Interviewer: The target is thioredoxin domain-containing protein 17, from Atta.

Target sequence: MVPSIERRYVQGYEKFLEITNLGSPEQPNYVLFTGTKLPDTGKSWCSDCVEAEPFIETGFADAPQGTILLTVEVGNRAFWKDPNCPFRTNRCTRLKVLPTLVKWRTEKRLEGDQLLNSDLIEMLLSDVDAD

Starting minibinder: EIDFSGLSRREIKRIINKLFWILLEFIKRPEDEESQKLIRAMRDLMKSKSISEKEVRDIVVALHKYKASQ

Computed backbone of the complex, before any changes:
Amino acid sequence: MVPSIERRYVQGYEKFLEITNLGSPEQPNYVLFTGTKLPDTGKSWCSDCVEAEPFIETGFADAPQGTILLTVEVGNRAFWKDPNCPFRTNRCTRLKVLPTLVKWRTEKRLEGDQLLNSDLIEMLLSDVDAD
Amino acid sequence: EIDFSGLSRREIKRIINKLFWILLEFIKRPEDEESQKLIRAMRDLMKSKSISEKEVRDIVVALHKYKASQ
Repeated sequence: MVPSIERRYVQGYEKFLEITNLGSPEQPNYVLFTGTKLPDTGKSWCSDCVEAEPFIETGFADAPQGTILLTVEVGNRAFWKDPNCPFRTNRCTRLKVLPTLVKWRTEKRLEGDQLLNSDLIEMLLSDVDAD
Repeated sequence: EIDFSGLSRREIKRIINKLFWILLEFIKRPEDEESQKLIRAMRDLMKSKSISEKEVRDIVVALHKYKASQ
């Protein structure tokens, strides 16, 4: 199967800032914030993030060619649970829950178990302005 | 009130998309049964290849009915 989108992955807040810096030439279209994968299992410590993975994958299967999805692993559980976690306090991310999928540089986002809803994911990925 | 006369399908889809995201702000608990039914109805209308003015008006009516039920 030929992939229809470009997938990018970063770990941690500093790398997230670098790749999304306004001076960067290729901004992502969507950003998925998720719990960091554990080395021994290859799966996120965040069970809600793991549960949402197939719904997100299905949603992006029909995304337009050239769509850029950036997956950001926010850190380990302790880092995320800190109320001063920079992903929670940063005005651009202002995360409350994992997983969170953002249509980057818009106010449109889906959080938590909204990402178990194929209808909501399809609506977020709607390309009404491109046509 | 939205005026649908002379609108292309793309323009109608833009209106529906704006209404959807406004609706989602009103639905604090999108997981409940009434919210799910309304969300699915709007998604189905957005997927329709021949969105009509009646279908858009039906969503506005459904939104008003949903809001009244809260």

Designer: Every structure and binding effect here is a computed prediction, not a measurement.

Interviewer: Is binding better after swapping the binder's E to P at position 25 and K to P at position 49?

Designer: Better, the predictions say, so this becomes the working design. Neither position holds a target contact before or after. Elsewhere, binder R10 gains a salt bridge to target D131, and binder W21 and M42 settle against target M123. Proline restricts the backbone and may adjust how the helices sit, but neither swap can take the credit alone.

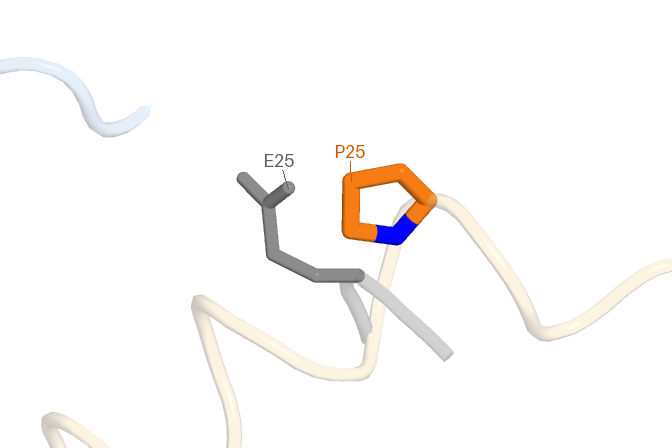
E to P at binder position 25, old side chain gray and new orange, with no target residue near enough to appear in blue. The close-ups each come from a single predicted structure, whose polar contacts are dashed; some don't hold up in repeat predictions, and the text doesn't count them.

Interviewer: Does R to L at position 43 help or hurt?

Designer: It helps predicted binding, and it stays. In helix 2, arginine lies against target D119, E122 and M123, forming salt bridges with both acids. Leucine gives up the bridges but still touches all three residues. Despite the nearby charges, this spot seems to favor compact, nonpolar packing.

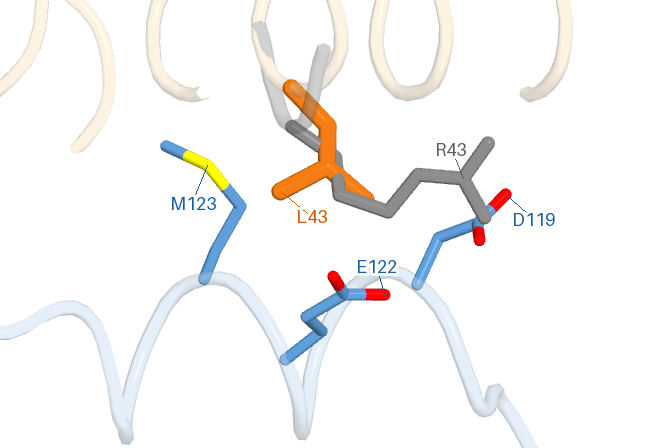
R to L at binder position 43, with target D119, E122 and M123.

Interviewer: How does K to Y at position 47 compare with the working design?

Designer: It probably underperforms, so lysine stays. This helix 2 lysine forms a salt bridge with target E122, whereas tyrosine only grazes target E122 and S126. The ring apparently offers too little to replace the charge pair.

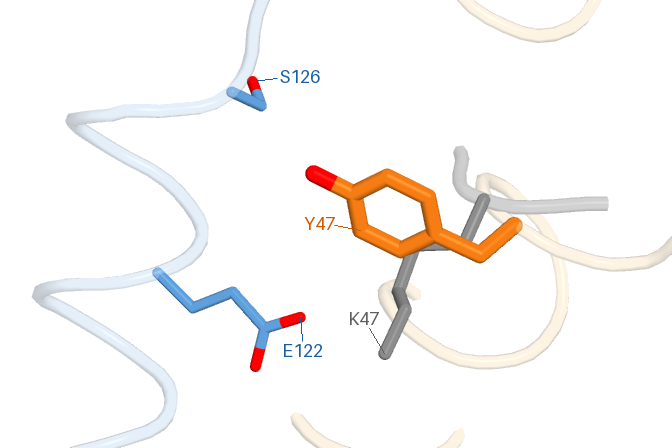
K to Y at binder position 47, with target E122 and S126.

Interviewer: Would binding be better or worse after N to L at position 17?

Designer: Better, as modelled, and the swap carries forward. Asparagine, in helix 1, hydrogen-bonds to target K108 and touches V128; leucine rests against target D127 instead. Binder W21 gains a hydrogen bond to that aspartate, and binder L24 takes over its contact with target L110. The benefit may come partly from this resettling of the helix.

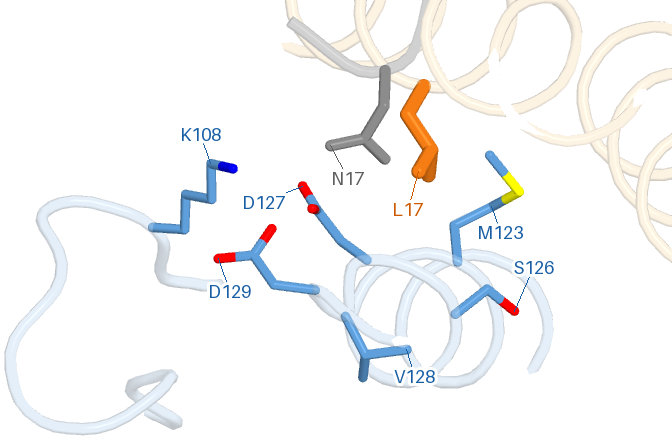
N to L at binder position 17, with target residues including K108, D127 and V128.

Interviewer: Suppose someone swaps S to G at position 35. Is that an upgrade?

Designer: No, a predicted downgrade, so serine remains. Neither residue has a lasting target contact, but binder R10 loses its bridge to target D131, and binder M42 leaves target M123. Glycine's flexibility may loosen helix 2.

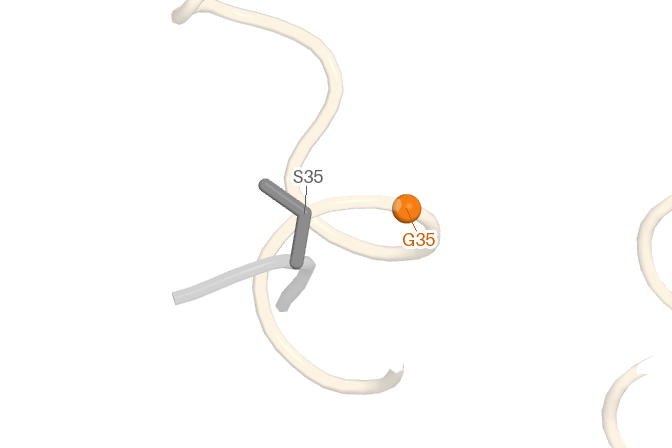
S to G at binder position 35, with no target residue close enough to draw.

Interviewer: What does F to L at position 4 do to binding?

Designer: Predicted binding is essentially unchanged, and phenylalanine stays. This loop position makes no steady target contact with either hydrophobic residue. The bridge from binder R10 to target D131 disappears here too, suggesting it is dispensable.

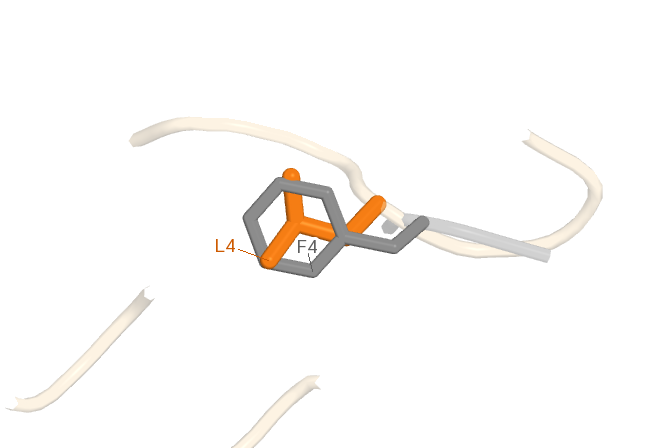
F to L at binder position 4, with no target residue close enough to draw.

Interviewer: Is binding better after Y to E at position 66?

Designer: No, it is predicted to be far worse, and tyrosine stays. Neither residue engages the target from this helix 3 position. Binder R10 and P30 lose their contacts with target D131 and L116, which hardly explains so large a drop. Replacing an aromatic ring with a charge may disturb the binder's own fold.

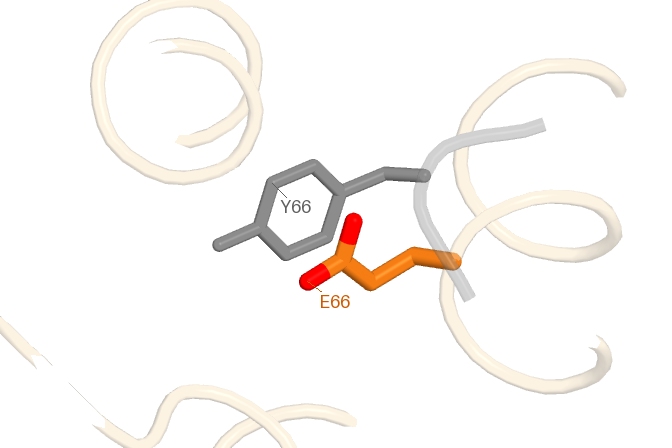
Y to E at binder position 66, with no target residue close enough to draw.

Interviewer: Does I to A at position 12 help or hurt?

Designer: It helps in the predictions and joins the working design. Neither residue has a steady target contact. Binder M46 gains contact with target S126, while the same contacts vanish as in the previous candidate, so the interface offers no clear explanation. Alanine favors helices and may steady helix 1.

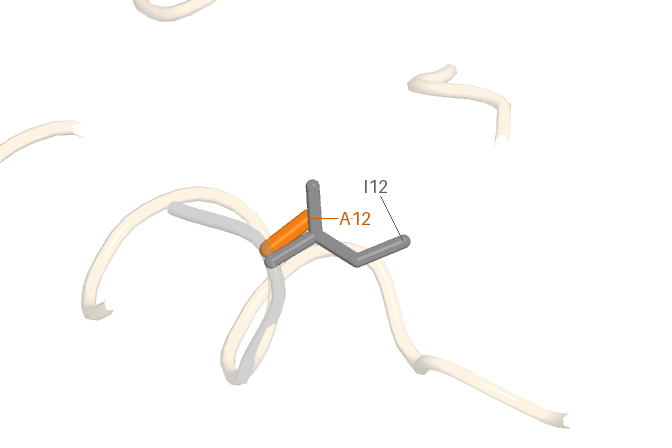
I to A at binder position 12, with no target residue close enough to draw.

Interviewer: How does a candidate with L to T at position 38 and L to R at position 43 compare?

Designer: It probably underperforms the working design, so both leucines stay. Position 38 has no regular target contact either way. Arginine at 43 regains a salt bridge to target D119 but loses the packing against M123. This candidate alone cannot separate the two effects.

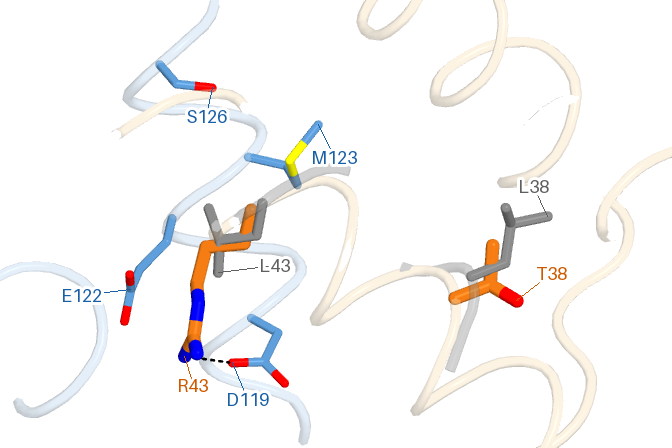
L to T at binder position 38 and L to R at 43, with target D119, E122, M123 and S126.

Interviewer: Would binding be better or worse with just L to R at position 43?

Designer: Worse, by prediction, so leucine remains. Arginine bridges to both target D119 and E122, yet again loses M123. This swap is enough to hurt on its own, perhaps because exposed salt bridges barely repay the cost of shedding water.

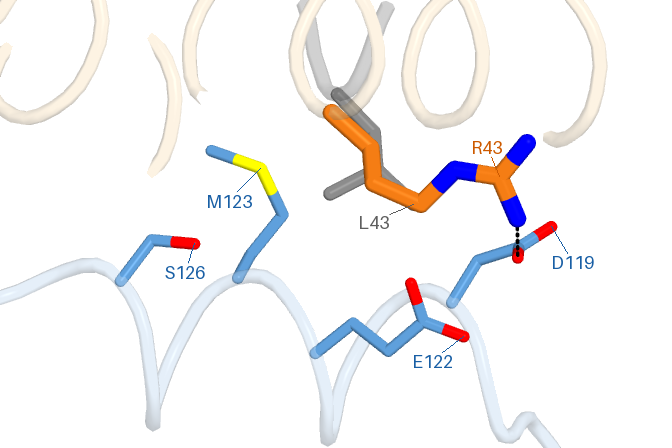
L to R at binder position 43, with target D119, E122, M123 and S126.

Interviewer: Would L to S at position 24 be an upgrade?

Designer: No, a computed downgrade, and it is dropped. Leucine reaches from helix 1 to target L110 and L120. With serine, those contacts give way to a backbone hydrogen bond with target Q114. A small polar residue probably covers this hydrophobic patch poorly, even though binder W21 and I27 pick up contacts there.

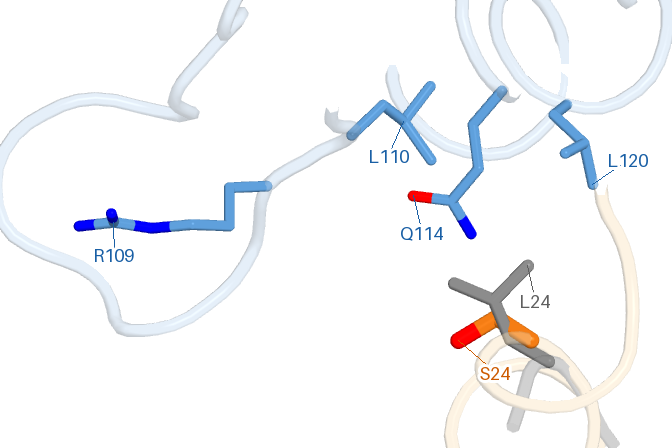
L to S at binder position 24, with target R109, L110, Q114 and L120.

Interviewer: What follows from L to Q at position 43?

Designer: Binding is expected to weaken, so leucine stays. Glutamine still touches target D119 and M123, and hydrogen-bonds to E122. However, binder K47 loses its bridge to that glutamate, and binder M46 loses target M123 and S126. The new polar contact may come at its neighbors' expense.

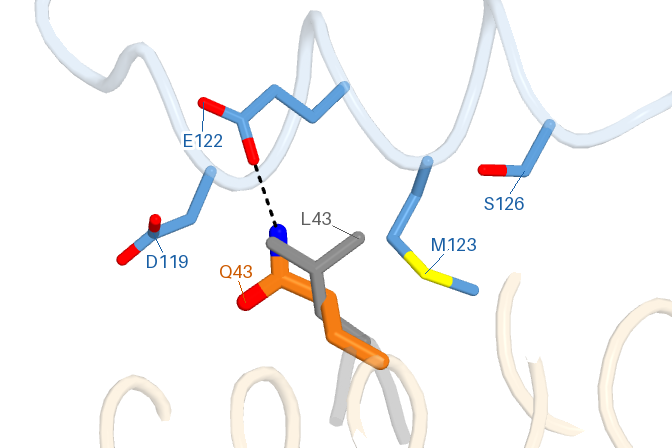
L to Q at binder position 43, with target D119, E122, M123 and S126.

Interviewer: Is binding better after Q to V at position 36?

Designer: Not better; it is predicted to be about the same, and glutamine remains. From helix 2 it hydrogen-bonds to target N117 and D119, while valine merely brushes N117. Those bonds seem to add little, perhaps because water can satisfy the same groups.

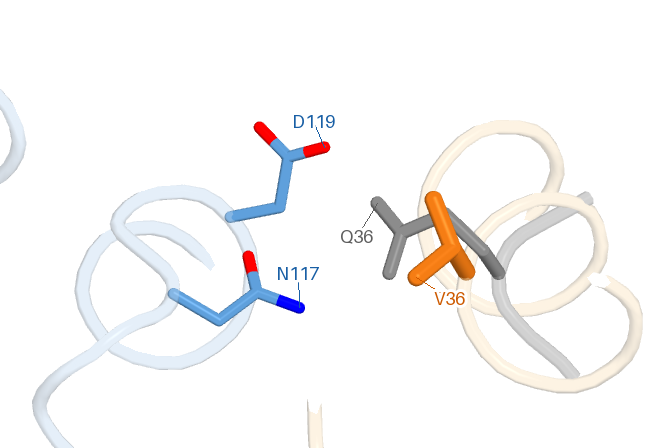
Q to V at binder position 36, with target N117 and D119.

Interviewer: Does E to M at position 31 help or hurt?

Designer: Neither, as modelled, so glutamate stays. This loop residue touches and hydrogen-bonds to target N117. Methionine keeps the touch, loses the bond and reaches target L120, apparently an even trade.

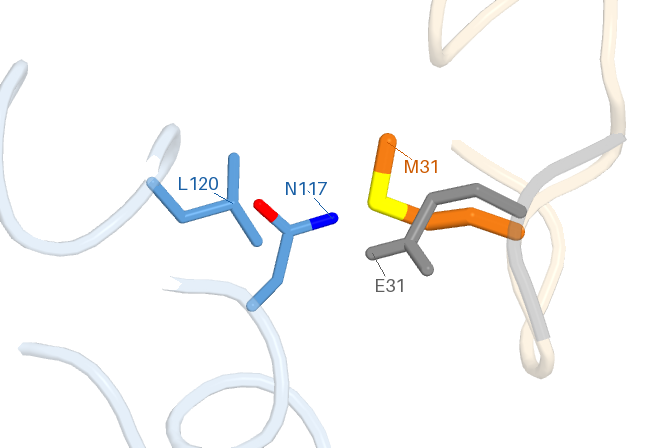
E to M at binder position 31, with target N117 and L120.

Interviewer: How does L to K at position 17 compare with the working design?

Designer: It is predicted to underperform by a wide margin, so leucine remains. Leucine lies against target S126 and D127. Lysine keeps D127 and hydrogen-bonds to the backbone of target V128, but loses S126, while binder M46 leaves target M123. Partly burying a charge may be costly here, though the contacts alone don't explain the size of the drop.

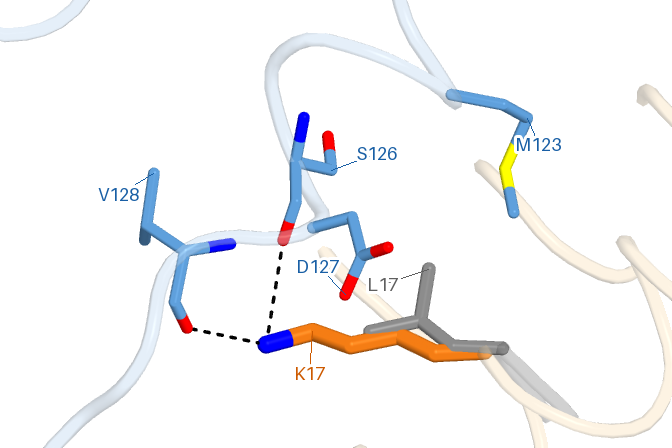
L to K at binder position 17, with target M123, S126, D127 and V128.

Interviewer: Would binding be better or worse after K to M at position 47?

Designer: Far worse in the predictions, and lysine stays. Methionine has similar reach but no charge, so the salt bridge to target E122 gives way to faint contact with E122 and S126. Together with the tyrosine result, this suggests that the positive charge matters.

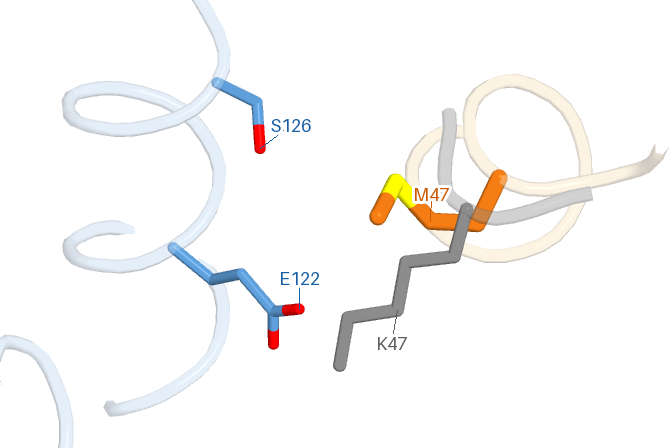
K to M at binder position 47, with target E122 and S126.

Interviewer: Suppose someone swaps L to K at position 43. Is that an upgrade?

Designer: No, a predicted downgrade, so leucine is kept. Lysine touches target D119, E122 and M123 as leucine does, and adds a bridge to D119, while binder E31 comes near the like-charged target D113. Simply reaching M123 is therefore not enough; leucine's shape and nonpolar character probably count.

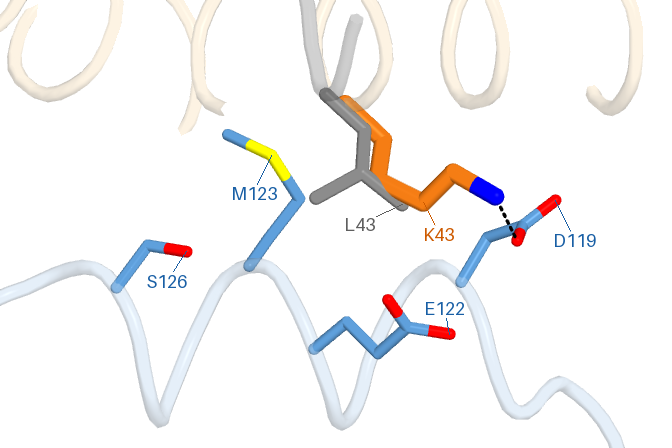
L to K at binder position 43, with target D119, E122, M123 and S126.

Interviewer: Which design comes out best overall?

Designer: The one carrying E to P at 25, K to P at 49, R to L at 43, N to L at 17 and I to A at 12. Its predicted binding is far better than the starting design's, and its interface is modelled with confidence.

Final sequence: EIDFSGLSRREAKRIILKLFWILLPFIKRPEDEESQKLIRAMLDLMKSPSISEKEVRDIVVALHKYKASQ

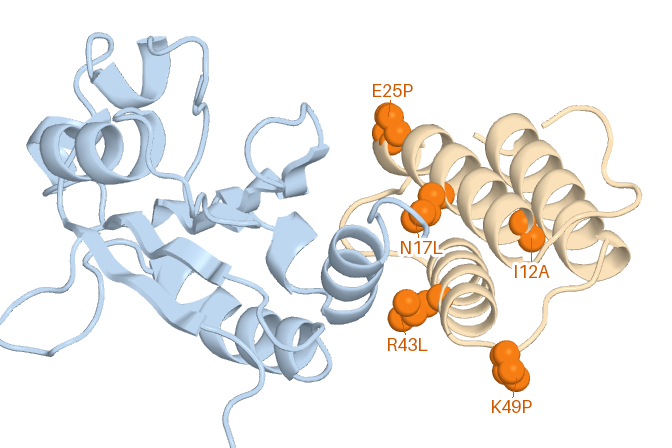
The final complex, with the target pale blue, the binder pale orange and side chains that differ from the start as orange spheres.

Interviewer: What does this target want from a binder?

Designer: The predictions favor a hydrophobic face against target L110, L120, M123 and L124, supplied by binder F20, W21, L24, I39, M42, L43 and M46. Of those positions, only 24 and 43 are probed by swaps, and both prefer leucine, as does position 17 beside target S126 and D127. The predictions also favor lysine at 47, paired with target E122. The hydrogen bonds from binder positions 31 and 36 appear replaceable.

For predicted binding, avoid arginine, lysine or glutamine at 43, lysine or asparagine at 17, serine at 24 and loss of the charge at 47. Away from the interface, the predictions favor alanine at 12, the prolines at 25 and 49 taken together, serine over glycine at 35 and tyrosine over glutamate at 66, possibly because they help hold the binding face in shape.